# Changing a nanobody against a bacterial coiled coil protein

The target is a bacterial coiled coil domain-containing protein.

Target sequence: MNSKDRYMQKMEDKLEEWSAEIDLMAAKAGKVAAGARAEYHEQIAVLRGKQEEARQKLKEAQQSGENAWEDLAAGIDLAWTAMREAVTSARTRFK

Starting nanobody, numbered sequentially along the chain: QVQLVESGGGLVQAGGSLRLSCGASGTPFRIVRMGWYRQASGKQRELVASIFISGIIDYADSVKGRFTISRDNAKNTVYLQMNSLKPEDTAVYYCKAIVVDVDGLARYWGQGTQVTVSS

Predicted complex (target, then binder):
């Protein structure tokens, strides 16, 4: 298994973990103050969109040649980090 | 512009240890990936270890269990702890960084530091 395949598997695992976190946040919407629930659901939709974008970039990287994958992987890694930051921020705002 | 400064290379006996450092400095940037590559005389440059901002780490099979990559994001510095060194680890070690700046992703290389492992 080469460096590309190892990265792809590890990043896929990270995306699955954050999918579960987003699902948990969605399940807790009833605990958010009634006046903030609409914004909370909009933030959940934003987070799901960001995750889908990262998954699509991962598919593109899987189809790329070995010489191009490192730049694509850097972009995926940055997108995942932005998603993680957004999830963390949302949890703080709606506690 | 980002500058990479490597240190920690030198001569060491087989079985010994070295710690390499690579510090990044310059115009504001965010490091996305840092890694170590090496090039032995007459061979192609090869990846030794890398660490992404996400925390994903990869090692070459030949160094797994002996080398450890780590980073200090506050200092924009990556380290390579090299234990149980072998003569086959003799090479010039290069630091590489992929960063994001105002123009997007950019790649930088250090000048290299010699590591020599004597038998």
């Amino acid at each position: 298994m080469n460096s590309k395949d190892r990265y792809m598997q590890k990043m896929e695992d990270k995306l699955e973990e954050w999918s579960a976190e987003i699902d948990l946040m969605a399940a807790k919407a009833g605990k958010v103050a009634a006046g903030a629930r609409a914004e909370y659901h909009e933030q959940i939709a934003v987070l799901r969109g960001k995750q889908e974008e990262a998954r699509q970039k991962l598919k593109e990287a899987q189809q790329s040649g070995e010489n191009a994958w490192e730049d694509l992987a850097a972009g995926i890694d940055l997108a995942w980090t932005a998603m993680r930051e957004a999830v963390t921020s949302a949890r703080t705002r709606f506690k | 512009q980002v500058q990479l400064v490597e240190s920690g290379g030198g001569l060491v006996q087989a079985g010994g240890s070295l710690r390499l450092s690579c510090g990044a400095s310059g115009t504001p940037f965010r490091i996305v990936r840092m890694g170590w590559y090496r090039q032995a005389s007459g061979k192609q440059r090869e990846l030794v270890a890398s660490i992404f901002i996400s925390g994903i780490i990869d090692y070459a099979d030949s160094v797994k269990g002996r080398f450890t990559i780590s980073r200090d994001n506050a200092k924009n510095t990556v380290y390579l702890q090299m234990n149980s060194l072998k003569p086959e680890d003799t090479a010039v070690y290069y630091c590489k960084a992929i960063v994001v700046d105002v123009d997007g992703l950019a790649r930088y290389w250090g000048q290299g530091t010699q590591v020599t492992v004597s038998s």

Every structure and outcome here comes from computational prediction, and none has been confirmed by experiment.

## Round 1: V100->L

The binder's V100, in CDR3, rests against the target's L78. Is predicted binding tighter, looser or the same with V100->L?

About the same. Leucine meets L78 just as valine does, so its extra carbon seems to add little. The starting design remains the template.

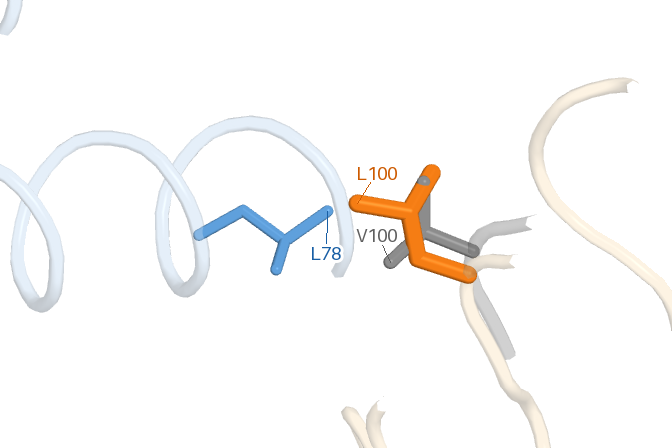
V100->L beside the target's L78, with the old side chain gray, the new one orange and the target blue. Each close-up shows one of several predicted models, with close polar atoms joined by dashes; the text goes by what most predictions agree on, which may be fewer bonds.

## Round 2: S54->L/V100->N

In CDR2, S54 nestles against the target's K14 and W80, hydrogen bonds to D77, and makes backbone bonds to K14 and D77. V100 touches L78. Does S54->L/V100->N weaken or strengthen the modelled grip?

It weakens it greatly, leaving no reliable docking. Leucine lacks serine's hydroxyl and may crowd its site, while asparagine is a polar partner for greasy L78. Either could be responsible.

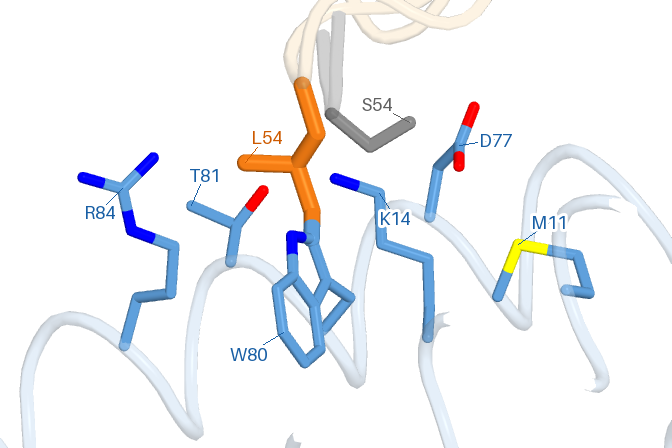
S54->L among the target's M11, K14, D77, W80, T81 and R84.

## Round 3: V32->A/R107->K

V32 in CDR1 lies against the target's A74 and L78, and R107 in CDR3 forms a salt bridge with D71. Is V32->A/R107->K predicted to bind better, worse or the same?

Worse, and its placement is uncertain. Alanine offers less nonpolar surface, and lysine keeps the charge but loses arginine's broad hydrogen-bonding tip. Their effects cannot be separated here.

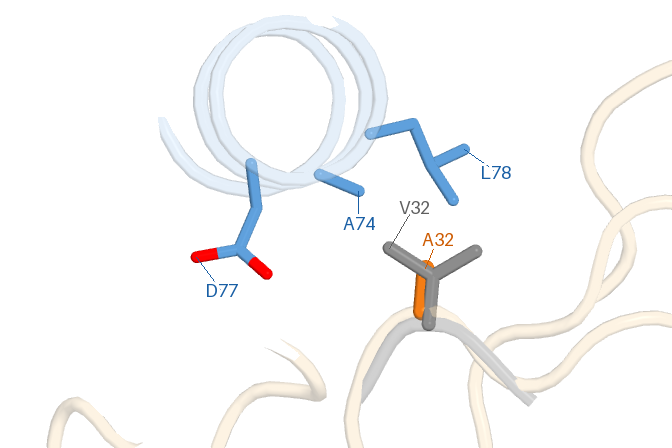
V32->A near the target's A74, D77 and L78.

## Round 4: K96->N/L105->Y

Both positions are in CDR3: K96 pairs with the target's E70, while L105 only grazes D71, A74 and G75. True or false: K96->N/L105->Y is predicted to bind less tightly than the template?

False; predicted binding tightens, and this becomes the template. N96 has no lasting target contact, Y105 settles against A74, and the binder's R107 picks up a salt bridge to E70. The gain may come from added packing or rearranged charge pairs, so neither change gets sole credit.

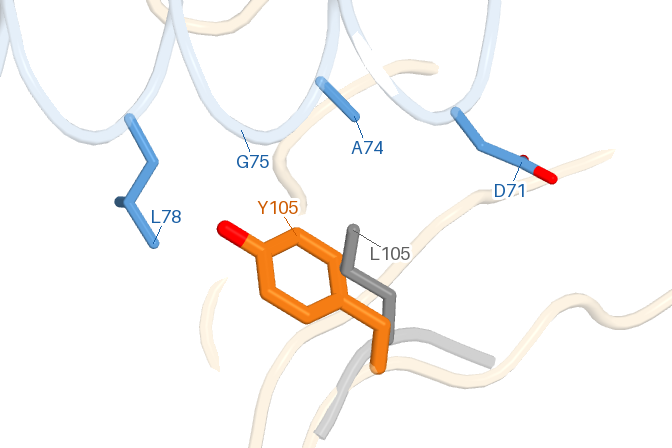
L105->Y with the target's D71, A74, G75 and L78.

## Round 5: R107->S

The binder's R107 now bridges to the target's E70 and D71. Should R107->S go into affinity maturation?

No; it is predicted to undermine binding badly, and no convincing complex emerges. Short, neutral serine probably cannot replace a long, positive side chain at this acidic patch.

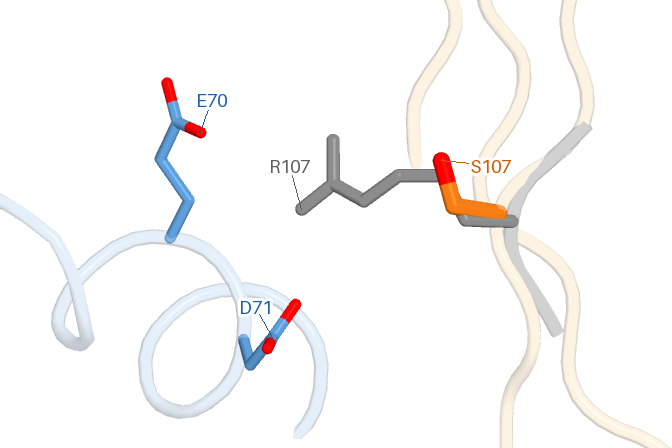
R107->S laid onto the template's pose, near the target's E70 and D71.

## Round 6: I98->R

I98 in CDR3 sits against the target's A74. What is the verdict on I98->R: tighter, looser or the same predicted binding?

Much looser, with no dependable pose. Although the target's acidic E70 and D71 are nearby, a bulky, charged side chain probably fits poorly against the methyl group of A74.

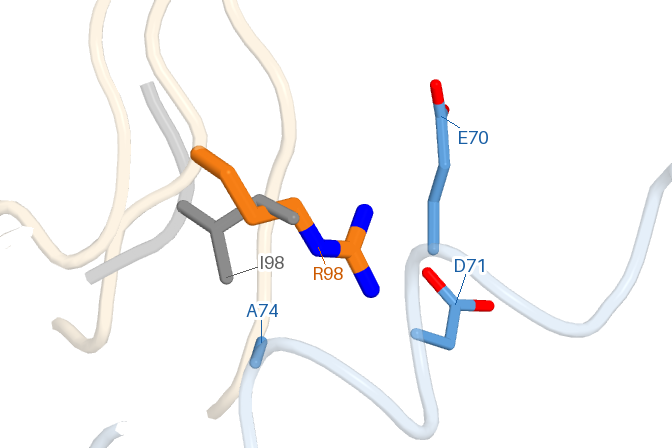
I98->R with the target's E70, D71 and A74.

## Round 7: I53->L

In CDR2, I53 leans on the target's D77 and T81, and its backbone hydrogen bonds to D77. Would I53->L weaken or strengthen the computed grip?

It strengthens it, and joins the template. Leucine keeps the backbone bond and the T81 contact but no longer presses against D77. No new contact explains the gain; branching farther from the backbone may simply fit better.

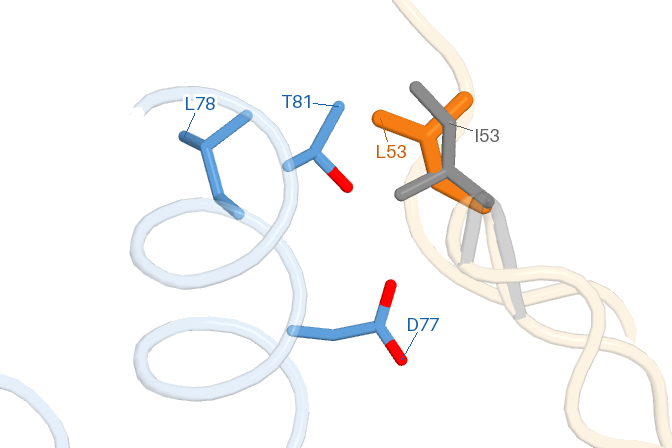
I53->L beside the target's D77, L78 and T81.

## Round 8: L53->H/D58->H

The binder's L53 touches the target's T81 and bonds to D77 through its backbone. D58, also in CDR2, hydrogen bonds to S3 and lies against R6 in a salt bridge. Does L53->H/D58->H model as better, worse or the same?

Far worse, without a trustworthy binding mode. The pair makes a nonpolar contact polar and removes the negative charge facing R6, and either might do the damage.

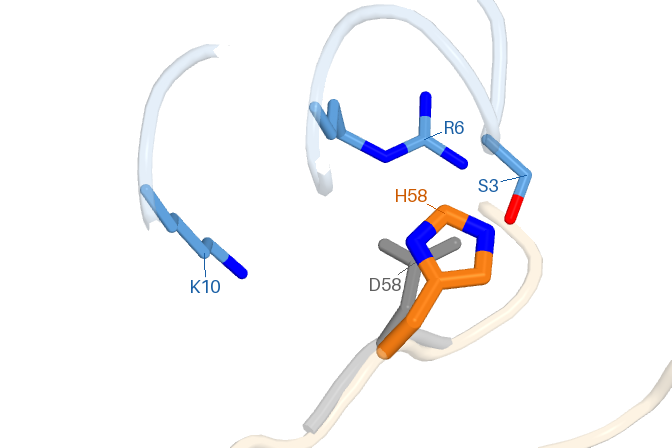
D58->H laid onto the template's pose, near the target's S3, R6 and K10.

## Round 9: R107->Y

The binder's R107 pairs with the target's E70 and D71. True or false: R107->Y loosens predicted binding?

True, and by a lot; the nanobody finds no settled position. Large tyrosine fares poorly just as small serine does, which suggests that positive charge matters more here than bulk.

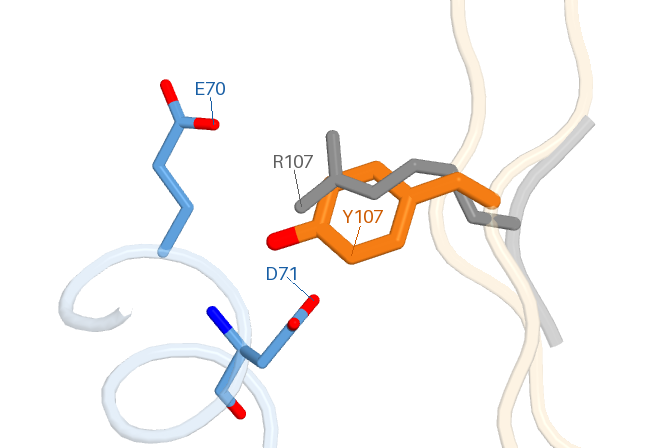
R107->Y superimposed on the template's pose, by the target's E70 and D71.

## Round 10: L53->A

The binder's L53 meets the target's T81 with its side chain and D77 with its backbone. Does L53->A belong in a matured design?

No; predicted binding drops. The backbone bond survives, but the T81 contact goes, presumably because alanine is too short. A new contact between the binder's R30 and the target's L78 does not make up the difference.

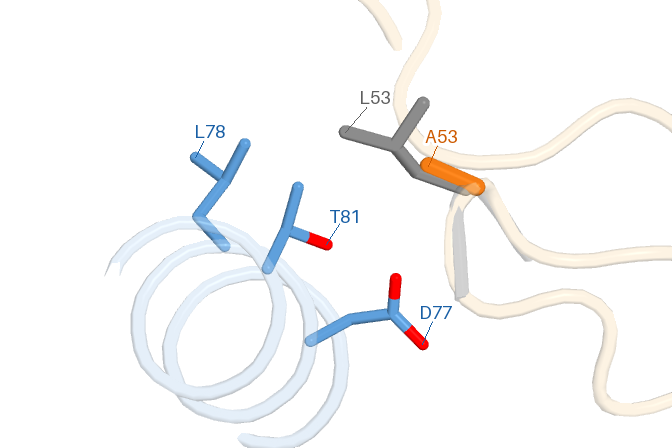
L53->A with the target's D77, L78 and T81.

## Round 11: I57->W

I57 in CDR2 holds the target's K10 through a backbone hydrogen bond. Tighter, looser or the same: what is predicted for I57->W?

About the same, so the template keeps isoleucine. Tryptophan makes the same bond and gains no contact, as might be expected where only the main chain engages the target.

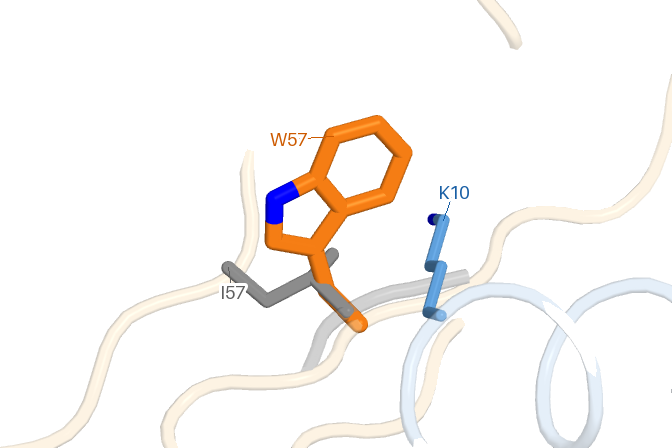
I57->W near the target's K10.

## Round 12: D58->N/Y105->L

The binder's D58 engages the target's S3 and R6, while Y105 in this template covers A74 and L78. Does D58->N/Y105->L weaken or strengthen the predicted hold?

It weakens it. N58 only brushes S3, R6, Y7 and K10, and the binder's D61 takes over the salt bridge to R6. L105 keeps A74 but loses L78. The missing charge at 58 is a plausible cause, though the reduced packing could also contribute.

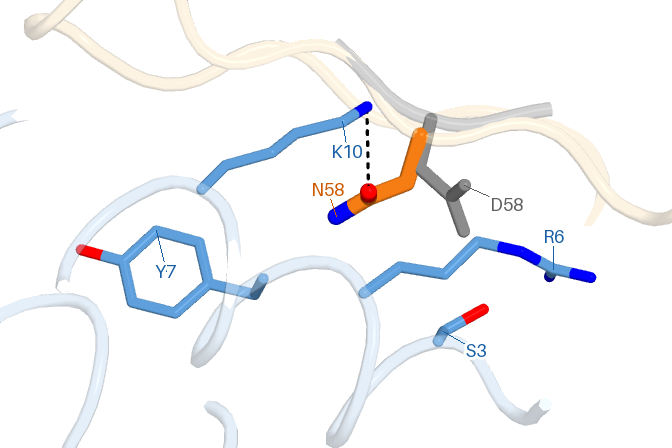
D58->N among the target's S3, R6, Y7 and K10.

## Round 13: L53->Q

The binder's L53 rests on the target's T81, with its backbone bonded to D77. Is L53->Q better, worse or the same for predicted binding?

Far worse. Glutamine keeps both interactions, so the contacts alone do not explain the drop. One possibility is that its amide pays a price for leaving water at a site suited to hydrocarbon.

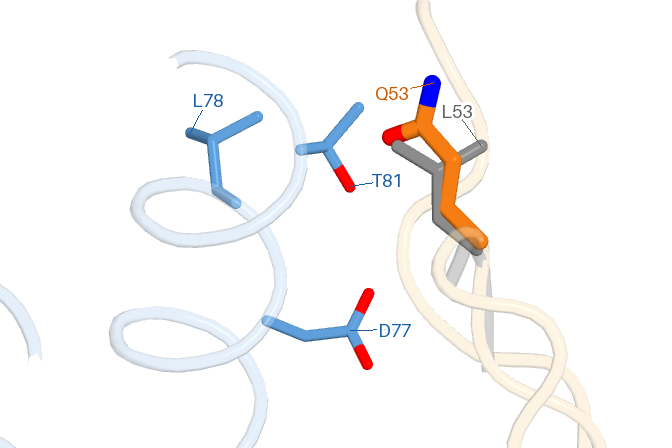
L53->Q beside the target's D77, L78 and T81.

## Round 14: F52->W

F52 in CDR2 fits against the target's Y7, A73 and D77. True or false: F52->W binds less tightly in the model?

False; it is predicted to bind more tightly, and the template takes it on. Tryptophan retains those contacts and also reaches W69 and A74. Its larger ring likely covers more of the surface left open by the target's small alanines.

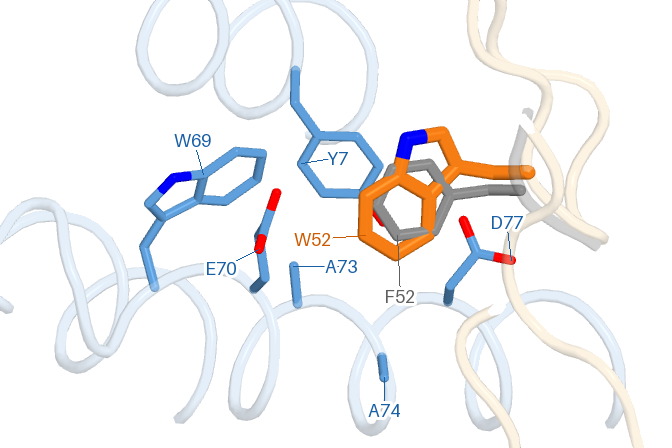
F52->W surrounded by the target's Y7, W69, E70, A73, A74 and D77.

## Round 15: Y105->L

In the current template, the binder's Y105 lies against the target's D71. Is Y105->L worth taking into affinity maturation?

It is optional, since predicted binding seems unaffected, and tyrosine stays. Leucine touches A74 instead. At least alongside W52, the ring appears dispensable, which hints that D58->N was the costlier change in round 12.

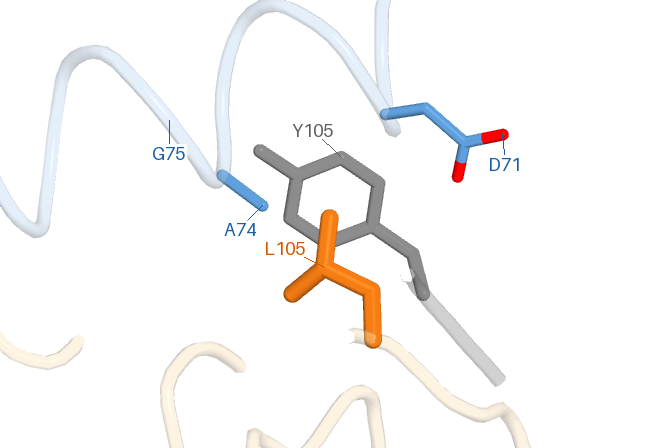
Y105->L with the target's D71, A74 and G75.

## Round 16: S54->T/R107->I

The binder's S54 hydrogen bonds to the target's K14 and D77 while tucked against K14 and W80. R107 pairs with E70. Does predicted binding come out tighter, looser or the same with S54->T/R107->I?

Much looser, with no credible docked arrangement. Earlier rounds suggest that losing the arginine could be enough. Threonine's extra methyl might also crowd position 54, but this pair cannot show that.

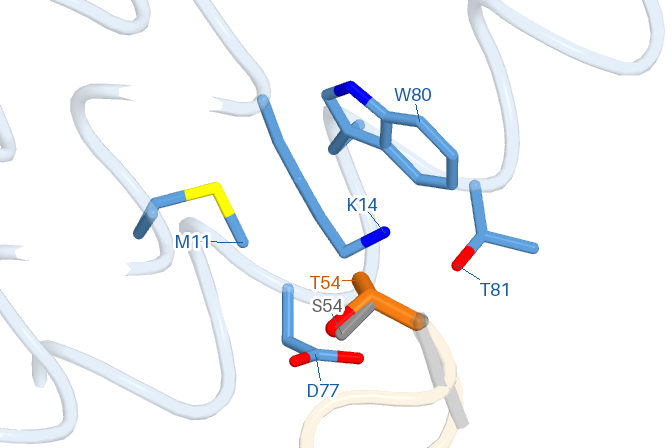
S54->T laid onto the template's pose, among the target's M11, K14, D77, W80 and T81.

## Round 17: L53->N

The binder's L53 still contacts the target's T81 and makes its backbone bond to D77. Will L53->N weaken or strengthen the modelled grip?

It weakens it sharply, and the pose becomes unreliable. Asparagine is close to leucine in shape but polar. Together with glutamine and alanine, it suggests that this position needs both reach and nonpolar character.

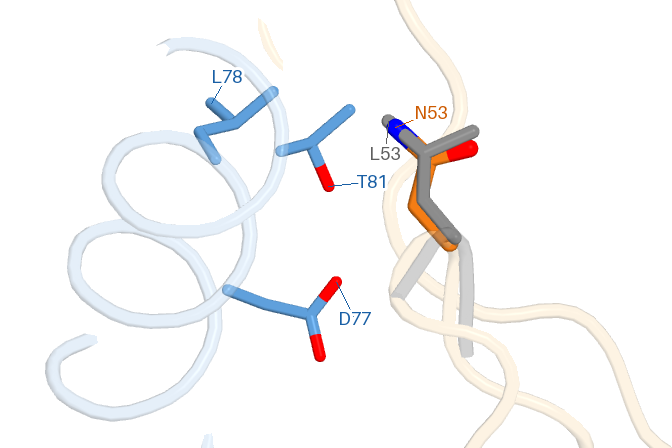
L53->N superimposed on the template's pose, near the target's D77, L78 and T81.

## Round 18: I57->F

The binder's I57 contributes a backbone hydrogen bond to the target's K10. Is I57->F predicted to be better, worse or the same?

About the same, and the template stands. The backbone bond persists, again suggesting that this side chain matters little. Elsewhere, the binder's Y105 loses touch with the target's D71 at no apparent cost.

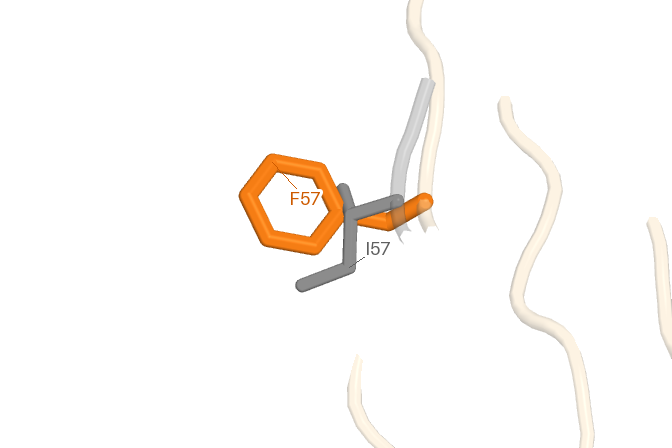
I57->F, with no target residue close enough to be drawn.

## The resulting design

The best design is the template from round 14, carrying F52->W/I53->L/K96->N/L105->Y. It is predicted to bind far better than the starting nanobody, with moderate confidence in the modelled interface.

Its sequence: QVQLVESGGGLVQAGGSLRLSCGASGTPFRIVRMGWYRQASGKQRELVASIWLSGIIDYADSVKGRFTISRDNAKNTVYLQMNSLKPEDTAVYYCNAIVVDVDGYARYWGQGTQVTVSS

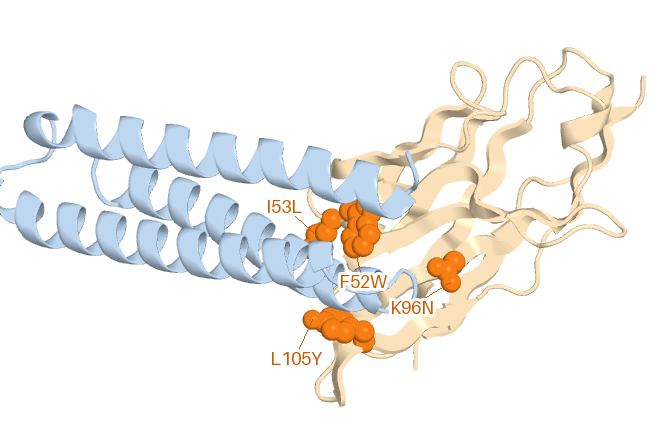
The whole final complex, with the target pale blue, the binder pale orange and the side chains that differ from the start as orange spheres.

## What this target wants from a binder

The predictions favor a close fit between CDR2 and the target's helices. Binder position 52 prefers tryptophan to phenylalanine, spreading across the target's Y7, W69, A73, A74 and D77. Position 53 wants a sizeable nonpolar side chain against T81, with leucine the best tried. S54 bonds to the target's D77 and K14 and seems worth keeping, although it is only changed in pairs. The binder's I56, never varied, lies along Y7, K10, M11 and K14.

Around that core, the models favor complementary charges. The clearest case is arginine at binder position 107, facing the target's E70 and D71. Aspartate at 58 probably helps opposite R6, while the binder's untested R30 and R33 pair with E85 and E70. The target's A74 and L78 appear to suit nonpolar partners such as the binder's V32, I98 and V100.

There is predicted room to vary binder position 57, which accepts large aromatics, and positions 100 and 105, which accept leucine. The changes the predictions advise against are a small or polar residue at 53, arginine at 98, and any loss of the positive charge at 107.